# An antibody Fv against a phage protein

The binder covers a surface of a phage protein where strands, their connecting loops and neighboring helices meet, mixing basic side chains with nonpolar and acidic ones. All structures and binding effects described here are predicted, not measured.

Target sequence: MSNKKVETTVEIDRNWGLLRAKGFRRVYMTKEVYVQRRDVIISKKGKEWVAEEVDIETGVVGKVKAKANILFALLKHIN

Starting antibody: VH: QVQLQQSGAELVKPGASVKLSCKASGYPFTVAAIYWVKQRPGQGLEWIGEINPKDGGTNFNEKFKSKATLTVDKSSSTAYMQLSSLTSEDSAVYYCTRPFLLAYWGQGTLVTVSA VL: DIQMTQSPASLSVSVGETVTITCRASENIKEVLAWYQQKQGKSPQLLVYALDFLEDGVPSRFSGSGSGTQYSLKINSLQSEDFGSYYCQHNDFGRTTFGGGTKLEIK

Predicted starting complex, target first:
């Protein structure tokens, strides 16, 4: 696996308590895509963490809700 | 509505090849991969592999790497799986499904390999 | 490669009973686990994903739980429409694995 995937996994593990408290779950073990009430995906794109809306029925990713370079900072913008 | 419509049942002879289709509708075809799953009569589900419609990239279960070939046609929003060198062990129902939640499955295509 | 061992292989129970089906992973899968129901002659249907999120329309009598390598699907107060086969499934990027299945028969 690439260094980027290893670093991403560590940052998710560091914040896992907060992620679970906000309703997030792991969807793939090696890909940091999470679903909260099936309406939000969080992923790392380059140097940024990005939260995006997801259409519950189609799975189509919609507009960006928030961005941050640090996952903890991103989670401050997610209810 | 999201739908995956599969091609009809196939009756084929050992040694032949067959090409199965899976037409997607109700969503932008390139946003998600298509998985293929095998189920022999009375048996469980086996993942064959996946194809990403955006770039044609594939990943396979090692057991099926030399058996299955996956392709897509973006213009018709259709995924294909070709099974080669068929034997009786290939007699099964084959499903296409969309990963990420896997909430949508095709209806399955029965392939029967009979001398 | 991650292997999923599902038990029991089959189970015969009465309506109204509580059923537990288990799935053991060969390594820690960090709760990345889904459960499917398959009625005879039909495609599999998603019941539970990401450990404990119920798919829309799935009755609350179904619940998923577990951590690490040990996971369970529980069906409280079994109904006649619940018979069929059940599969656990683990997703990893570029690969997925199903458990061997549990056939649930109603006495």
């Amino acid at each position: 696996m690439s260094n980027k995937k290893v670093e991403t996994t560590v940052e998710i593990d560091r914040n896992w308590g907060l992620l679970r408290a906000k309703g997030f779950r792991r969807v793939y073990m090696t890909k940091e895509v999470y679903v909260q009430r099936r309406d939000v995906i969080i992923s790392k794109k380059g140097k940024e963490w990005v939260a995006e809306e997801v259409d519950i029925e189609t799975g189509v990713v919609g507009k960006v809700k928030a961005k941050a370079n640090i996952l903890f900072a991103l989670l401050k913008h997610i209810n | 509505q999201v739908q995956l419509q599969q091609s009809g049942a196939e009756l084929v002879k050992p040694g032949a090849s067959v090409k199965l289709s899976c037409k997607a509708s109700g969503y932008p075809f390139t946003v998600a991969a298509i998985y293929w799953v095998k189920q022999r009569p009375g048996q469980g589900l086996e993942w064959i592999g996946e194809i990403n419609p955006k770039d044609g990239g594939t990943n396979f279960n090692e057991k099926f790497k030399s058996k299955a070939t996956l392709t897509v046609d973006k213009s018709s929003s259709t995924a294909y799986m070709q099974l080669s060198s068929l034997t009786s062990e290939d007699s099964a129902v084959y499903y296409c499904t969309r990963p990420f939640l896997l909430a949508y499955w095709g209806q399955g295509t029965l392939v029967t390999v009979s001398a | 490669d991650i292997q999923m061992t599902q038990s029991p292989a089959s189970l015969s129970v009465s309506v109204g009973e509580t059923v537990t089906i288990t799935c053991r992973a060969s390594e820690n899968i960090k709760e990345v686990l889904a459960w499917y129901q398959q009625k005879q002659g039909k495609s599999p249907q998603l019941l539970v994903y990401a450990l404990d999120f119920l798919e829309d329309g799935v009755p609350s009598r179904f619940s998923g739980s577990g951590s690490g390598t040990q996971y369970s699907l529980k069906i409280n107060s079994l109904q006649s429409e619940d018979f069929g086969s059940y599969y656990c499934q683990h997703n990893d990027f570029g690969r997925t694995t199903f458990g061997g299945g549990t056939k649930l028969e109603i006495k």

Numbering is sequential along each chain, not by an antibody scheme. Antibody residues are marked heavy-chain or light-chain, and their partners belong to the target. Each mutant is compared with the baseline, the best design so far.

## The CDR loops around target Tyr28 and Met29

What happens with heavy-chain asparagine 52 to isoleucine and proline 99 to valine? The mutant is a better predicted binder and becomes the baseline. In CDR-H3, Val99 reaches target Met29, where proline made no steady contact, and heavy-chain Tyr27, Arg98 and Leu101 gain contacts along target Ile56 to Thr58. Position 52 has no steady partner before or after. Added nonpolar contact may help, but neither swap is tested alone.

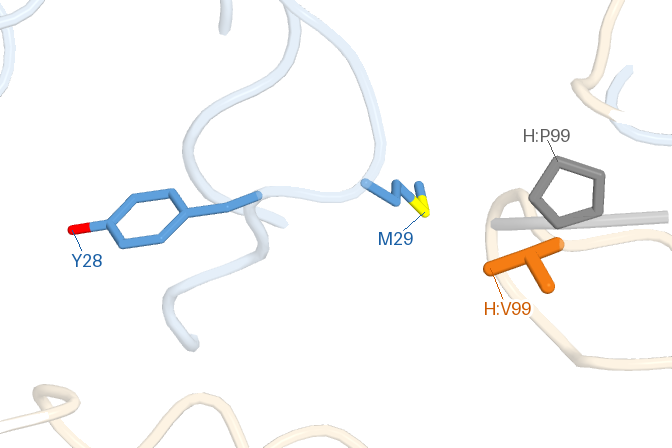
Heavy-chain proline 99 to valine beside target Tyr28 and Met29, with the old side chain gray, the new one orange and target residues blue. Each close-up shows one of several predicted models, with close polar atoms joined by dashes; only those that persist from model to model count as bonds in the text.

How does heavy-chain phenylalanine 100 to glycine fare with light-chain phenylalanine 93 to arginine? The calculation strongly disfavors the pair and finds no reliable binding arrangement. Heavy-chain Phe100 lay against target Met29 and Gly59, and light-chain Phe93 against Met1, Lys5 and Tyr28. Losing both rings probably removes important packing.

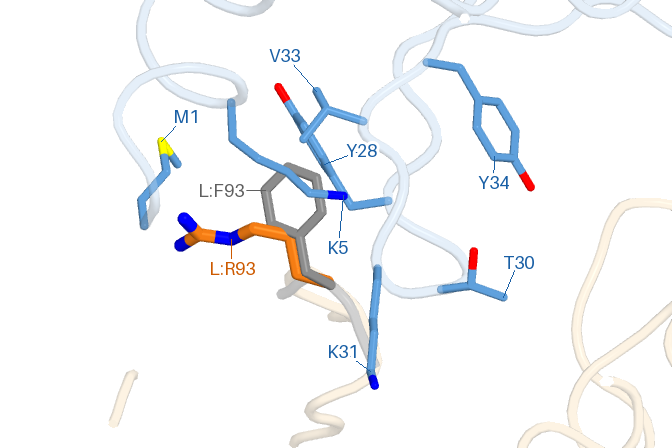
Light-chain phenylalanine 93 to arginine, with target residues including Met1, Lys5 and Tyr28.

What about light-chain glycine 94 to leucine, in CDR-L3? It comes out behind in the prediction. Glycine grazed target Tyr28 and Met29, while leucine finds no steady partner, although contacts form elsewhere. The loop may need glycine's small size or backbone freedom.

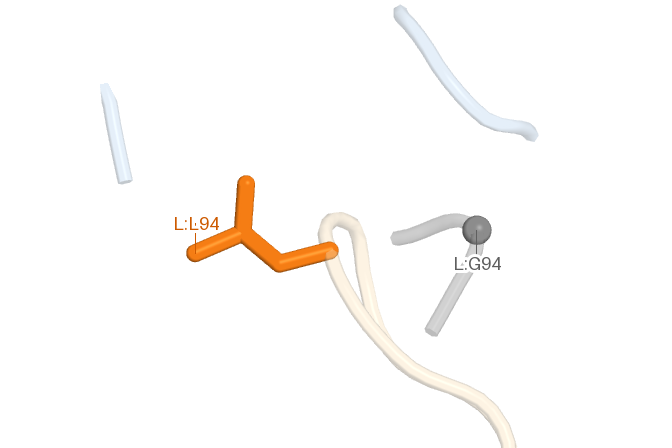
Light-chain glycine 94 to leucine, with the old binder laid onto the new pose and no target residue near enough to draw.

## The target's arginines and its Ile56 loop

What follows from heavy-chain tyrosine 104 to asparagine plus light-chain aspartate 52 to tyrosine? This is a far poorer predicted binder, with no dependable placement on the target. Heavy-chain Tyr104 only brushed target Glu57, but light-chain Asp52 formed a salt bridge with Arg25. Losing that charge pair is a plausible cause, though either swap could contribute.

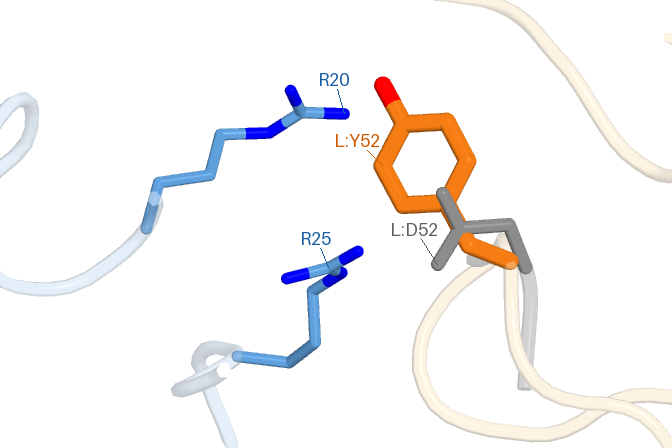
Light-chain aspartate 52 to tyrosine near target Arg20 and Arg25, with the mutant laid onto the earlier pose.

How do heavy-chain arginine 98 to glycine and light-chain phenylalanine 93 to tryptophan do together? They are predicted to destabilize the complex severely, leaving its geometry uncertain. Glycine cannot replace heavy-chain Arg98's hydrogen bond to the target Glu57 backbone, and tryptophan brings a larger ring to the site by Tyr28.

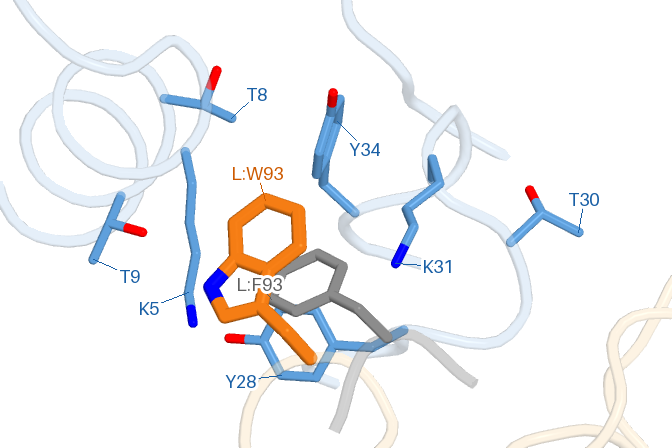
Light-chain phenylalanine 93 to tryptophan, with target residues including Lys5, Tyr28 and Lys31.

What do light-chain leucine 51 to methionine and aspartate 56 to serine change? The prediction is about level, so the baseline stays. Either residue at 51 merely skims target Arg20. Serine gives up a salt bridge with target Arg38 but also ends a like-charge approach to Glu57, and these effects may cancel.

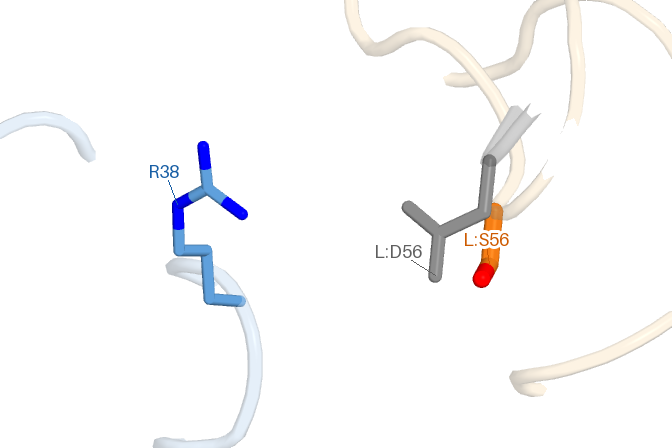
Light-chain aspartate 56 to serine beside target Arg38.

What is the effect of light-chain phenylalanine 53 to leucine? The calculation favors it, and it joins the baseline. Both side chains rest against target Arg25 in this part of CDR-L2. Leucine may fit arginine's hydrocarbon stem better, but the contacts, a few of which disappear elsewhere, do not explain the gain.

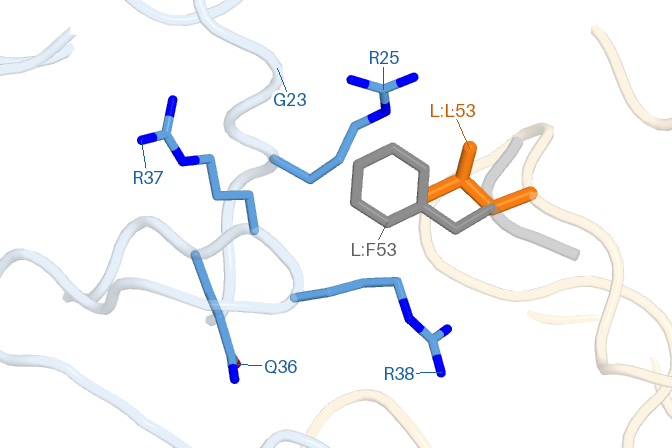
Light-chain phenylalanine 53 to leucine, with target residues including Arg25, Gln36 and Arg38.

And heavy-chain leucine 102 to isoleucine, in CDR-H3? This mutant comes out ahead in the prediction and is carried forward. Leucine touched target Ile56 and Glu57, whereas isoleucine keeps only the nonpolar Ile56. Hydrogen bonds also appear from heavy-chain Asn59 to target Thr30 and between light-chain Ala50 and Arg25, suggesting that the different branching helps the whole interface settle.

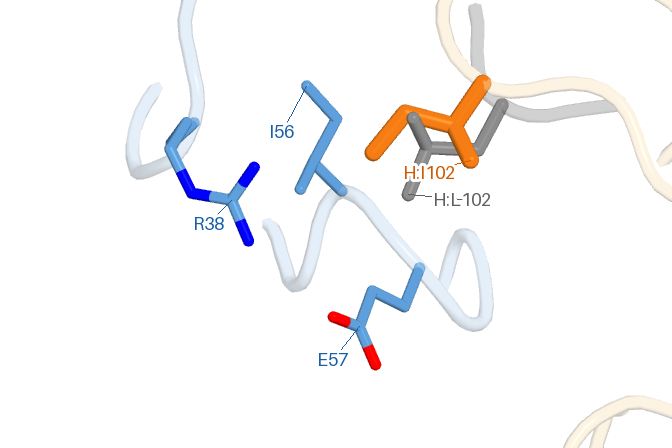
Heavy-chain leucine 102 to isoleucine near target Arg38, Ile56 and Glu57.

## Polar partners across the interface

Where does heavy-chain glutamate 50 to leucine land? Predicted binding is essentially unchanged, and the swap is not kept. Leucine only grazes target Thr30, to which glutamate made a hydrogen bond, and other CDR-H2 links to Thr30 and Lys31 vanish. This polar network appears to add little on balance.

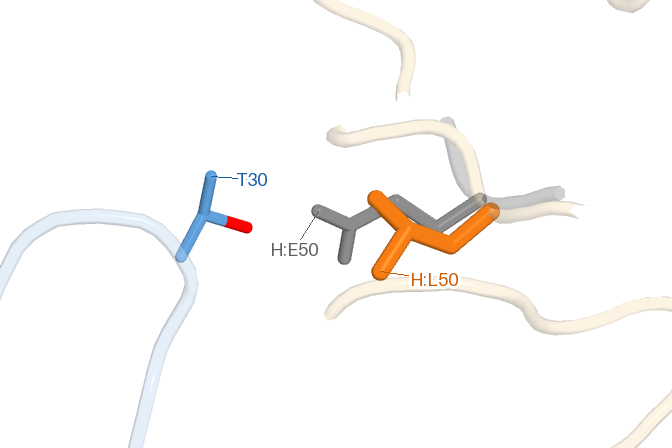
Heavy-chain glutamate 50 to leucine beside target Thr30.

What does light-chain glutamate 31 to tyrosine do? It falls far behind in the prediction. This CDR-L1 position trades a salt bridge with target Arg20 for ring contact with Trp16. Matching the helix's positive charge seems much more valuable than the added aromatic surface.

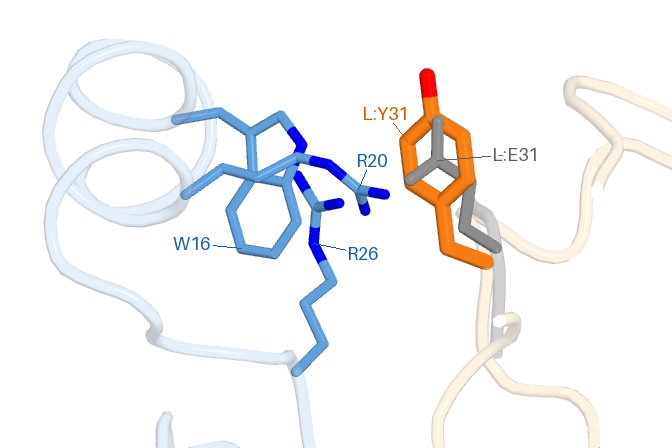
Light-chain glutamate 31 to tyrosine near target Trp16, Arg20 and Arg26.

How does heavy-chain tyrosine 104 to asparagine fare alongside light-chain tyrosine 49 to aspartate? The mutant is heavily disfavored by the calculation. Light-chain Tyr49, a framework residue, hydrogen-bonded to target Arg38, which aspartate fails to engage despite its opposite charge, perhaps because it is too short. Heavy-chain position 104 also loses its faint touch on Glu57. That swap features in both pairs tested, so it remains a suspect too.

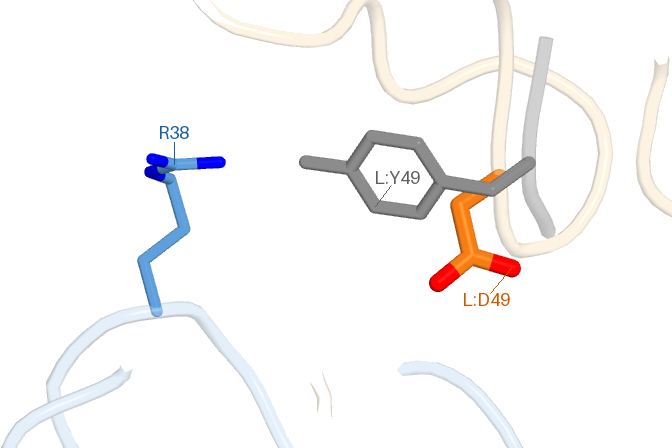
Light-chain tyrosine 49 to aspartate beside target Arg38.

What comes of heavy-chain arginine 98 to tyrosine with light-chain leucine 51 to histidine? The result is a much poorer predicted binder in a shifted pose. Tyrosine loses the hydrogen bond to the target Glu57 backbone and just brushes Gly59, while histidine makes glancing contact with Arg25 in place of Arg20. Heavy-chain Arg98 may be an anchor, although it is never replaced alone.

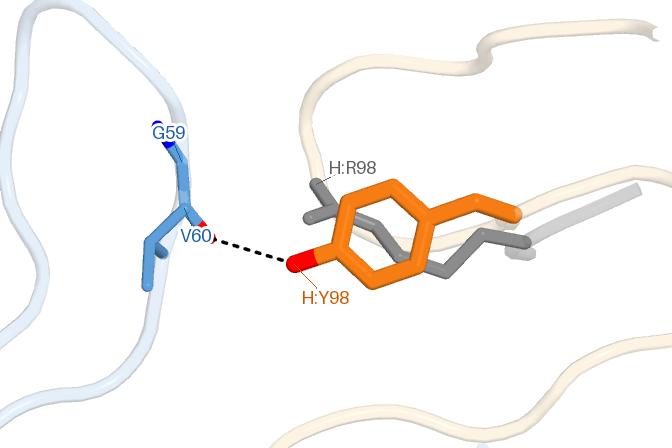
Heavy-chain arginine 98 to tyrosine near target Gly59 and Val60, with the old binder laid onto the new pose.

What about heavy-chain tyrosine 27 to phenylalanine and asparagine 59 to aspartate? Together they are predicted to destabilize the complex. Either ring sits against target Thr58. Asp59 exchanges a hydrogen bond to target Thr30 for a salt bridge with Lys31, while heavy-chain Asp55 loses its own bridge to that lysine. The new charge may simply displace an existing partner, and the missing hydroxyl could also matter.

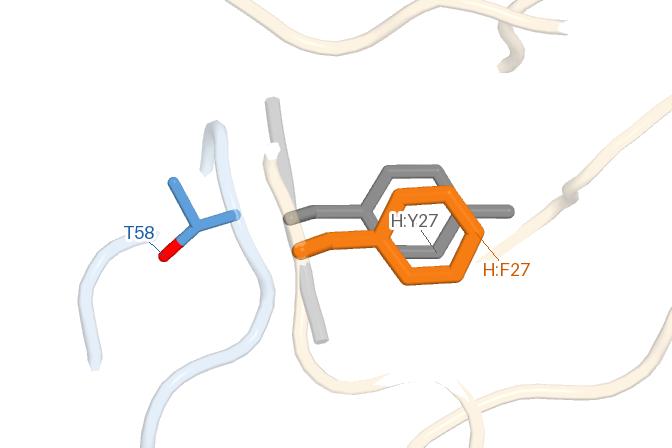
Heavy-chain tyrosine 27 to phenylalanine beside target Thr58.

## CDR-L1 and CDR-L3 around target Arg26 and Tyr28

How does light-chain phenylalanine 93 to tryptophan do alone? The calculation disfavors it. Tryptophan keeps target Tyr28 and Val33, leaves Met1, reaches Lys5 and Lys31, and makes a backbone hydrogen bond with Tyr28. Exchanging methionine for charged neighbors may suit a large ring poorly, despite the broader contact.

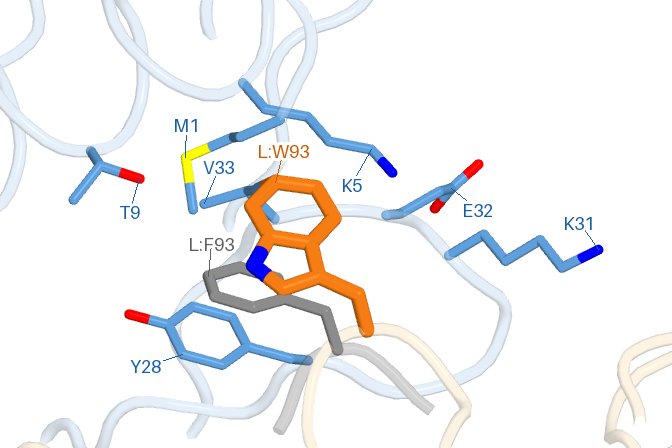
Light-chain phenylalanine 93 to tryptophan, with target residues including Met1, Tyr28, Lys31 and Val33.

What happens with light-chain lysine 30 to tryptophan? This mutant is a poorer predicted binder. Both residues lie against target Arg26, but tryptophan can only touch Asp13, with which lysine formed a salt bridge. The missing positive charge is the likely cost.

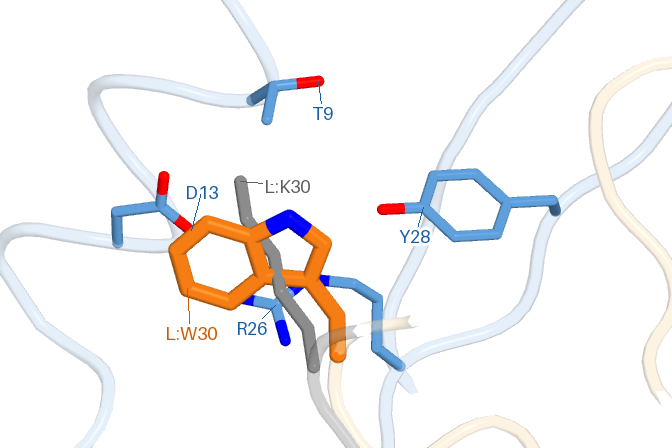
Light-chain lysine 30 to tryptophan, with target residues including Asp13 and Arg26.

And light-chain phenylalanine 93 to histidine? It comes out behind the baseline in the prediction. The smaller, more polar ring keeps target Tyr28 and meets Lys31, but lets go of Met1 and Val33, which suggests that this site prefers a nonpolar ring.

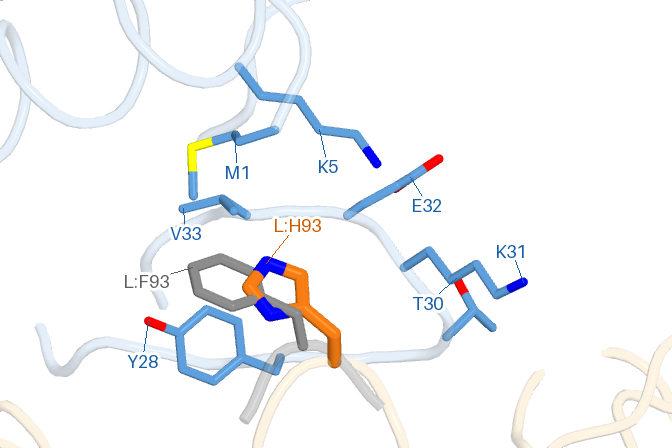
Light-chain phenylalanine 93 to histidine, with target residues including Met1, Tyr28, Lys31 and Val33.

What results from light-chain leucine 53 to phenylalanine with phenylalanine 93 to arginine? The pair is predicted to destabilize the complex. Position 53 still contacts target Arg25 but reverses an earlier favored swap. Arg93 loses target Met1 and Val33 and only skims Tyr28 and Thr30, so both swaps may contribute.

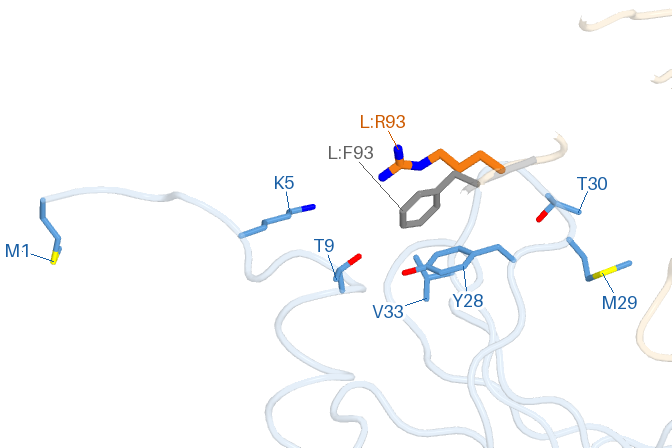
Light-chain phenylalanine 93 to arginine, with target residues including Met1, Tyr28, Thr30 and Val33.

## The whole interface

The best design carries heavy-chain Ile52, Val99 and Ile102 and light-chain Leu53. It is a far better predicted binder than the start, and its interface is modelled with confidence.

Final antibody: VH: QVQLQQSGAELVKPGASVKLSCKASGYPFTVAAIYWVKQRPGQGLEWIGEIIPKDGGTNFNEKFKSKATLTVDKSSSTAYMQLSSLTSEDSAVYYCTRVFLIAYWGQGTLVTVSA VL: DIQMTQSPASLSVSVGETVTITCRASENIKEVLAWYQQKQGKSPQLLVYALDLLEDGVPSRFSGSGSGTQYSLKINSLQSEDFGSYYCQHNDFGRTTFGGGTKLEIK

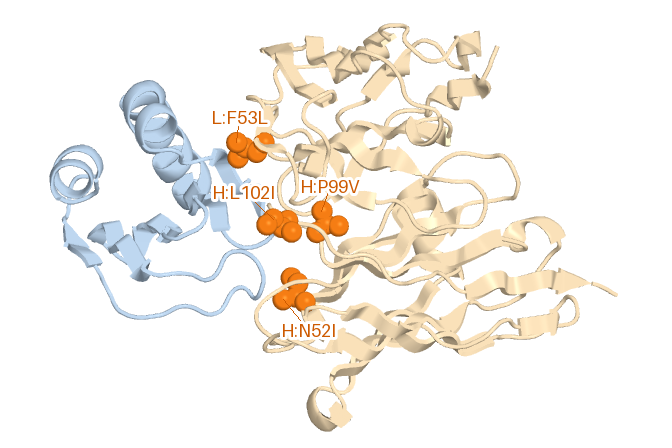
The final complex, with the target pale blue, the binder pale orange and side chains that differ from the start as orange spheres.

The predictions favor complementary charges on the light-chain side: Glu31 facing target Arg20 and Lys30 facing Asp13. Paired swaps suggest, less firmly, keeping light-chain Asp52 by target Arg20 and Arg25, light-chain Tyr49 by Arg38, heavy-chain Arg98 at the Glu57 backbone, and heavy-chain Phe100 and Tyr104.

For packing, they favor light-chain Phe93 against target Met1, Tyr28 and Val33, light-chain Leu53 along Arg25, and heavy-chain Ile102 on Ile56. Heavy-chain Ile52, which ends up against target Thr30 and Lys31, is supported only together with Val99. Heavy-chain position 50 and light-chain positions 51 and 56 appear more tolerant.

They weigh against trading the CDR-L1 salt bridges for aromatic bulk, putting a larger or more polar side chain at light-chain position 93, and replacing light-chain Gly94 with a bulky residue.